# A nanobody against a putative transcriptional regulator from Gammaproteobacteria

Target sequence: MKPDTENTTSTSVKAIEHRSPCPIARSLDLMGDRWTLLIMRDALFLKGRTFADFCASRERIPTNLLSDRLRKLVGLGLLDKVPYQERPPRFEYIPTERGKALKPMLRAMKVFGEQHLDGHTKT

Starting nanobody, numbered sequentially along the chain: QVQLVESGGGLVQAGGSLRLSCAASGAINSLYVMTWFRQAPGKEREFVAAVNRLTGSATYLPSVKGRFTISRDNAKNTVYLQMSSLKPEDTAVYYCGGFNEASKSDEDTKMYWGQGTQVTVSS

Backbone model:
Amino acid sequence: MKPDTENTTSTSVKAIEHRSPCPIARSLDLMGDRWTLLIMRDALFLKGRTFADFCASRERIPTNLLSDRLRKLVGLGLLDKVPYQERPPRFEYIPTERGKALKPMLRAMKVFGEQHLDGHTKT
Amino acid sequence: QVQLVESGGGLVQAGGSLRLSCAASGAINSLYVMTWFRQAPGKEREFVAAVNRLTGSATYLPSVKGRFTISRDNAKNTVYLQMSSLKPEDTAVYYCGGFNEASKSDEDTKMYWGQGTQVTVSS
């Protein structure tokens, strides 16, 4: 009956708990902000690859947030950051197999938006 | 700093195999991605493969996909490029590269490069 503040790992403060074991909640912890899934939409469906490509999205993600979100997506293994130019350094952000697994979720969000939020929305 | 040292290059007959190694040392805890580029005589450096050091996710130049495998050994801070089914067109100096921090933009990403190792594929 002890509180869950003490786990078996001596250094694992972060590994102690998830706020919820629910898979939907865990997914939202990673991508539930306003921007992360839009970046994945562009990478998966609109052939966005470069920082400039993502900056050009119609939603106009702020550049500091875009940098942070791309770093997160690479760290989560949803995109691979691949250099394509040496001077100055330039990178493409390419969907991984894990990242491609988001396609059905994004398609479902699109269908919901089209059917229930705005019948005139373009893809 | 970060130091990258390549090894494993050499002369091999077409159809043969080589394994390149890239040992990283110094302030390596911030390295996100390690990559291989190559430069054939008279050509620009071109991307070959990259691996996310934290997740193991890999990306390949299309012409080497299925023949080359990039892998990591985080305990040794080493990345490998296993090259199989080598062709004369694969002849190049192979450079190991990496970036040790994610910053707000591509221009702020610091790239580190090794000195290169020669791979020569005879027909």

The structures and effects described here come from computational prediction rather than measurement, and real binding may differ.

## CDR2 and CDR3 along the target's strands

Round 1 changes the nanobody's Thr59 to Ile, and the predicted effect is negative. In CDR2, the threonine rests against the target's Val82. Isoleucine would seem to suit a valine neighbor, yet the variant cannot be placed reliably on the target, and the contacts do not say why. The starting sequence remains the working design.

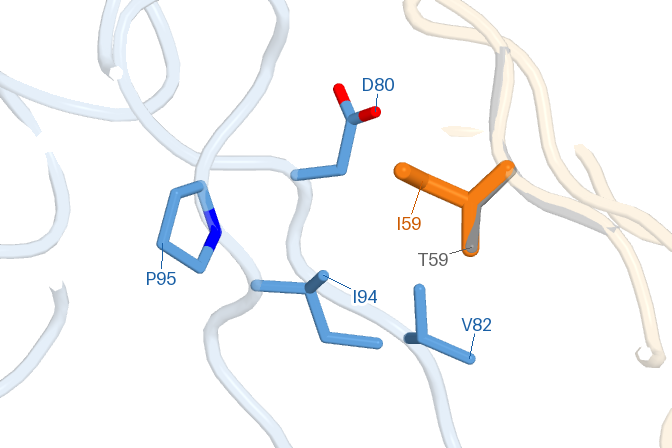
Thr59 to Ile overlaid on the earlier pose near the target's Asp80, Val82 and Ile94, with the old side chain gray, the new one orange and target residues blue. The close-ups each come from a single predicted structure, whose polar contacts are dashed; the text goes by what most predictions agree on, which may be fewer bonds.

Round 2, Thr109 to Asp in CDR3, is predicted to destabilize the complex. Threonine hydrogen-bonds to the target's Lys81 while lying against its Phe91. Aspartate could in principle pair with the lysine, but the pose becomes uncertain, perhaps because a carboxylate sits poorly against the aromatic ring.

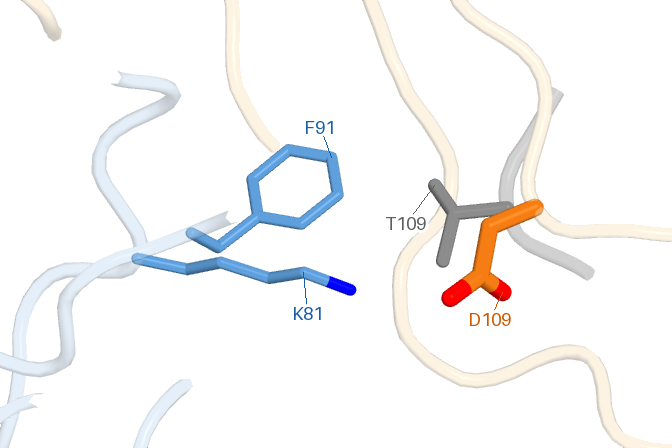
Thr109 to Asp overlaid on the earlier pose, beside the target's Lys81 and Phe91.

Ala50 to Met, in round 3, has an essentially neutral predicted effect. This CDR2 alanine only grazes the target's Val82, whereas methionine lies against both Val82 and Asp80. The added contact brings no evident benefit, so alanine stays.

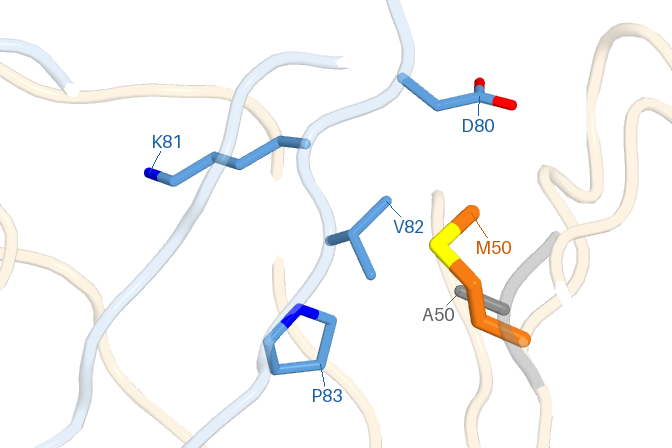
Ala50 to Met beside the target's Asp80, Lys81, Val82 and Pro83.

For round 4, Ser57 to Ile, the predicted effect is negative. The CDR2 serine hydrogen-bonds to the target's Asp80. Isoleucine cannot make that bond, which may be why no dependable binding mode emerges.

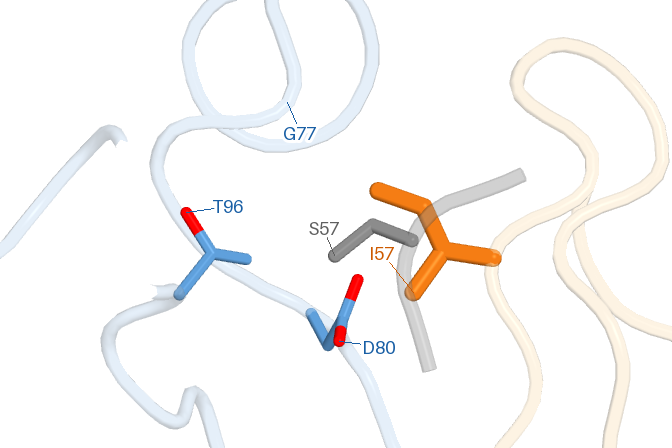
Ser57 to Ile near the target's Gly77, Asp80 and Thr96.

Round 5 takes Met111 to Phe and is predicted to destabilize the complex. The CDR3 methionine nestles against the target's Pro83, Pro89 and Phe91, and with phenylalanine the placement is unreliable. A flexible chain probably fits among these rings better than a rigid one does.

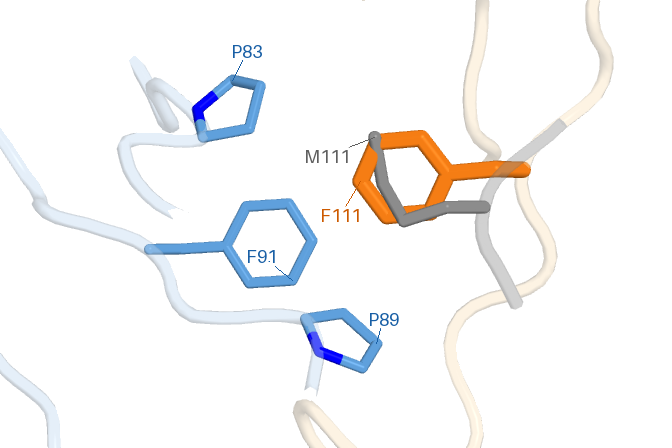
Met111 to Phe among the target's Pro83, Pro89 and Phe91.

## The helix beside CDR3, and Asp80

In round 6, Ser105 to Arg, the predicted effect is positive, and the mutation enters the working design. The CDR3 serine just brushes the target's Ser67, and arginine finds no consistent partner. Elsewhere, the nanobody's Tyr32 gains a hydrogen bond to the backbone of the target's Lys81, so any benefit seems indirect.

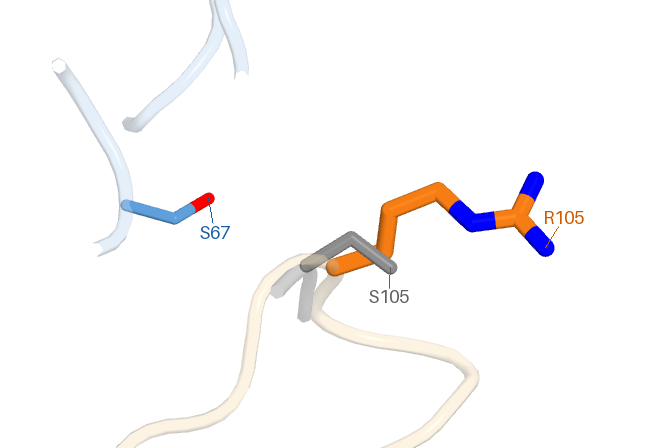
Ser105 to Arg near the target's Ser67.

Round 7 changes Ser57 to Glu, with a negative predicted effect. A carboxylate replaces the hydroxyl that bonds to the target's Asp80, and the pose is again unresolved. As with isoleucine, a small hydrogen-bond donor is lost, and here charge repulsion may add to the cost.

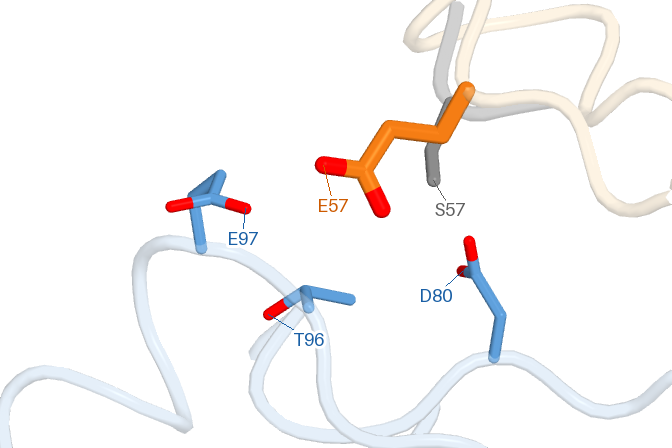
Ser57 to Glu near the target's Asp80, Thr96 and Glu97.

Glu101 to Pro, in round 8, is predicted to stabilize the complex greatly and is carried forward. The CDR3 glutamate hardly reaches the target's Lys81, while proline sits against both Lys81 and the helix residue Val74. The nanobody's Phe47 also gains contact with the target's Pro83, and its Lys104 with Arg71, although Tyr32 gives up its Val74 contact and its bond to the Lys81 backbone. A compact nonpolar ring plausibly suits valine and the hydrocarbon part of lysine, and it may stiffen the loop too.

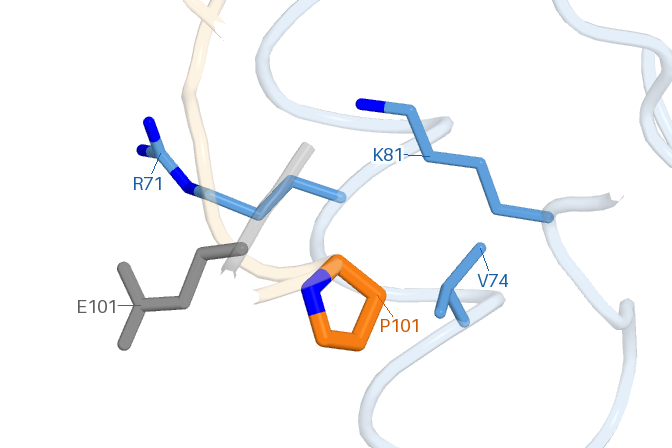
Glu101 to Pro beside the target's Arg71, Val74 and Lys81.

Round 9 changes the neighboring Ala102 to Leu. The predicted effect is positive, and leucine joins the working design. Alanine by now has only marginal contact with the target's Arg71, whereas leucine lies against Arg71 and Val74, and the nanobody's Lys104 loses its hold on Arg71. The longer side chain appears to extend the nonpolar cover over the helix.

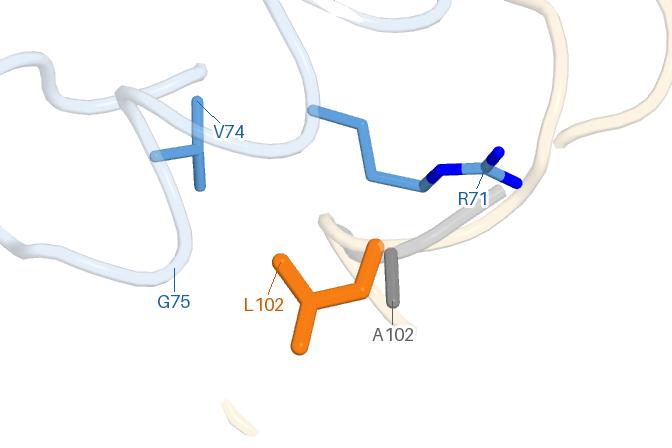
Ala102 to Leu beside the target's Arg71, Val74 and Gly75.

## CDR3 between Phe91 and the helix

Round 10, Thr109 to Tyr, is predicted to destabilize the complex. Tyrosine keeps contact with the target's Phe91 and reaches Pro89, but the hydrogen bond to Lys81 disappears. In the nanobody's framework, Phe37 loses the target's Gln85 and Glu86, and Phe47 loses Pro83. Together with the aspartate result, this suggests the site prefers a small, uncharged polar residue.

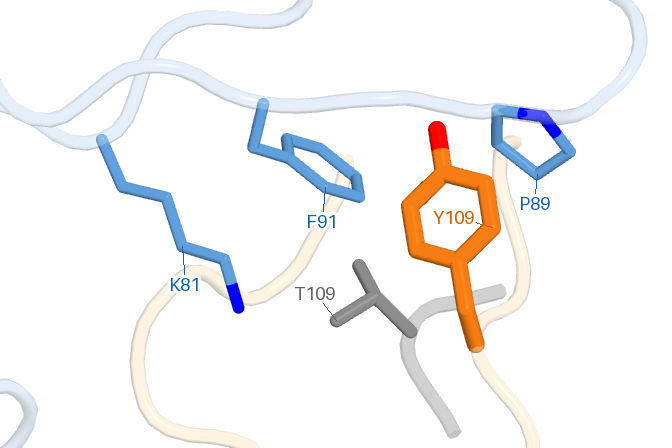
Thr109 to Tyr near the target's Lys81, Pro89 and Phe91.

Little predicted change follows from Lys104 to Gln in round 11, and lysine is retained. Lysine skims the target's Ser67 and Arg71, and glutamine does the same while also brushing Asp68. Neither engages firmly, so the charge here seems to matter little.

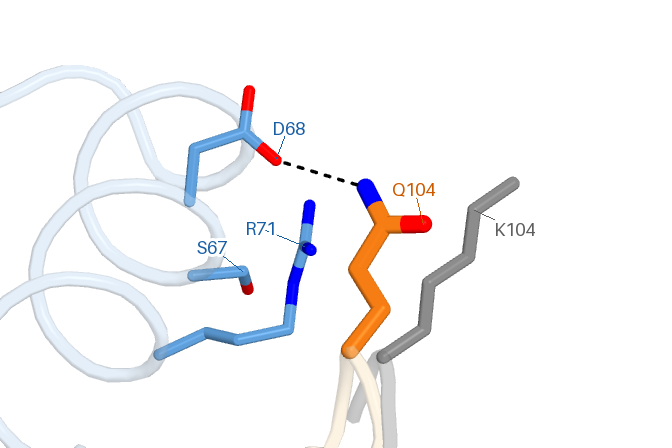
Lys104 to Gln near the target's Ser67, Asp68 and Arg71.

With Phe99 to Asn in round 12, the predicted effect is strongly negative. The CDR3 phenylalanine presses against the target's Lys81, Pro83 and Phe91. Small, polar asparagine probably leaves this largely nonpolar surface uncovered, and the variant has no trustworthy pose.

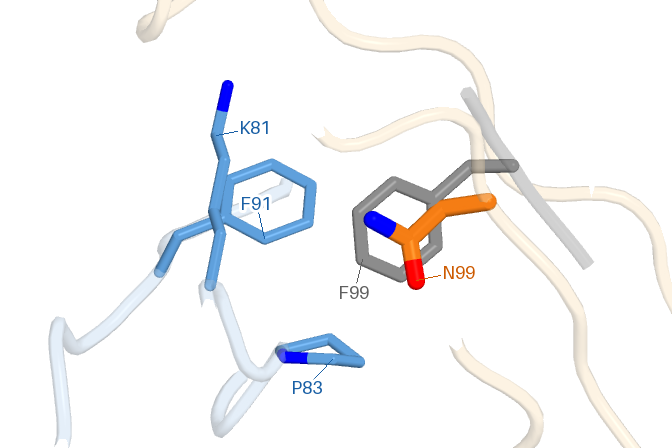
Phe99 to Asn beside the target's Lys81, Pro83 and Phe91.

Round 13, Leu102 to Arg, is predicted to destabilize the complex severely. Leucine's close fit to the target's Arg71 and Val74 gives way to glancing contact with Arg71 and Gly75. The likely costs are lost nonpolar contact and a positive charge beside the target's own arginine.

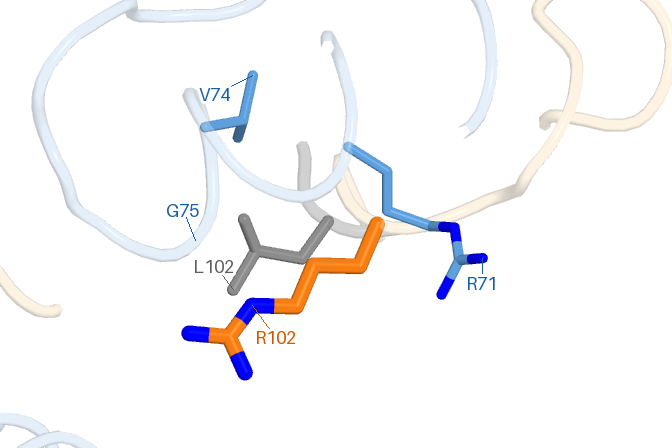
Leu102 to Arg near the target's Arg71, Val74 and Gly75.

In round 14, Pro101 to Arg, the predicted effect is also strongly negative. Arginine loses proline's contact with the target's Val74 and scarcely meets Lys81. A new hydrogen bond from the nanobody's Asn52 to the target's Asp80 does not compensate. Since glutamate also fares far worse than proline, long charged side chains of either sign appear ill suited here.

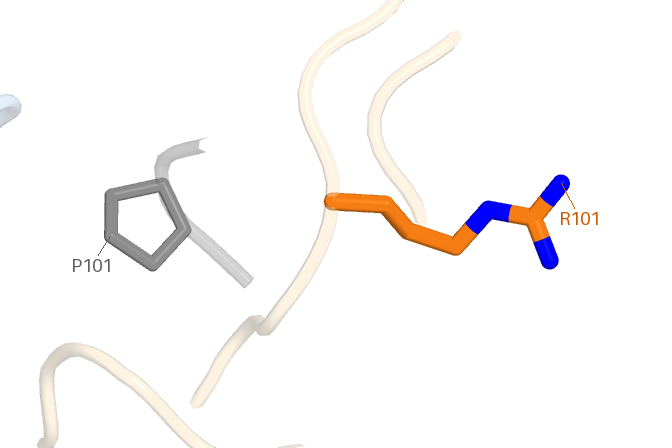
Pro101 to Arg with the old binder overlaid on the new pose, and no target residue close enough to draw.

Round 15 changes Phe99 to Leu, leaving predicted stability about the same, and phenylalanine stays. Leucine holds the target's Pro83 but not Lys81 or Phe91. The nanobody's Thr109 settles against Lys81, while its Phe47 loses Pro83. Set against asparagine, this implies that nonpolar character matters more than an aromatic ring.

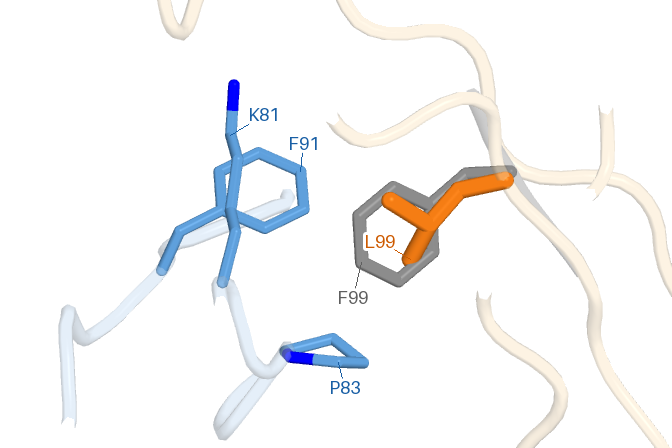
Phe99 to Leu beside the target's Lys81, Pro83 and Phe91.

Arg105 to Ser, in round 16, is predicted to stabilize the complex, so the working design takes back its original serine. Both residues make only faint contact with the target's Ser67 and Lys81, which leaves the gain unexplained. The reversal of round 6 could reflect the loop's new Pro101 and Leu102, or variability in the predictions.

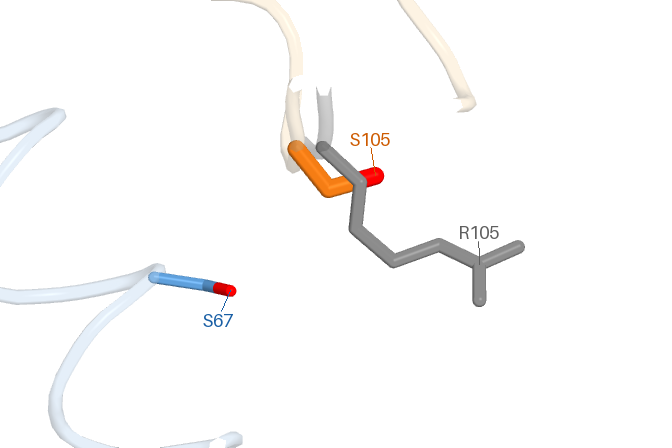
Arg105 to Ser near the target's Ser67.

## CDR2 around Asp80

Round 17 changes Ser57 to Tyr, and the predicted effect is negative. Tyrosine lies against the target's Asp80 and Thr96 but does not keep serine's hydrogen bond, and the nanobody's Leu102 loses contact with the target's Arg71. A hydroxyl on so long a side chain seems to be no substitute for serine's.

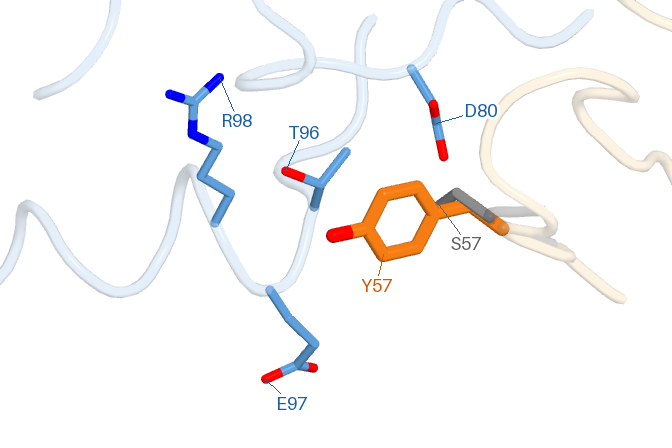
Ser57 to Tyr near the target's Asp80, Thr96, Glu97 and Arg98.

For Asn52 to Ser in round 18, the predicted effect is negligible. Either residue sits at the fringe of the target's Asp80. The nanobody's Thr55 gains a hydrogen bond to Asp80 and contact with Gly77 and Thr96, but without a net advantage, and asparagine is kept.

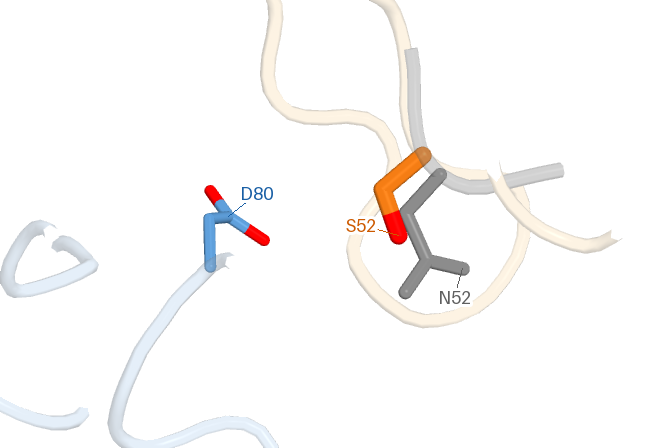
Asn52 to Ser near the target's Asp80.

## What this target wants

The best design is the working design from round 16, which differs from the start only by Glu101 to Pro and Ala102 to Leu. It is predicted to form a far more stable complex, with a confidently modelled interface.

Final nanobody: QVQLVESGGGLVQAGGSLRLSCAASGAINSLYVMTWFRQAPGKEREFVAAVNRLTGSATYLPSVKGRFTISRDNAKNTVYLQMSSLKPEDTAVYYCGGFNPLSKSDEDTKMYWGQGTQVTVSS

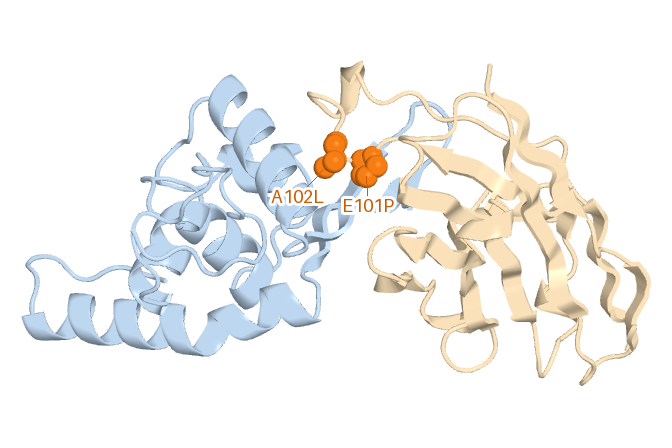
The final complex, with the target pale blue, the nanobody pale orange and the side chains that differ from the start as orange spheres.

The predictions favor nonpolar cover on two parts of the target. On the helix around Arg71 and Val74, they favor compact proline at nanobody position 101 and leucine at 102. Over the target's Pro83, Pro89 and Phe91, they favor phenylalanine or leucine at 99 and flexible methionine at 111.

Alongside these, small hydroxyl side chains are preferred: the nanobody's Ser57 bonding to Asp80, Thr109 bonding to Lys81, and Thr59 resting on Val82. The modelled interface also includes contacts that no round mutates. The nanobody's Asp106 pairs with Lys81 and hydrogen-bonds to Tyr93, its Arg45 pairs with Glu86, and its Thr35, Phe37, Phe47 and Trp113 line the target's stretch from Val82 to Glu86.

The predictions argue against charged residues at nanobody position 101, arginine at 102, asparagine at 99, phenylalanine at 111, and the larger or charged replacements tried at 57, 59 and 109. Positions 50, 52 and 104 tolerate the mutations tried without gaining from them, and 105 shows no consistent preference. Extra contact alone is not enough, and the predicted gains that last come from nonpolar side chains that reach the target's Val74 while the hydrogen bonds from Ser57 and Thr109 stay intact.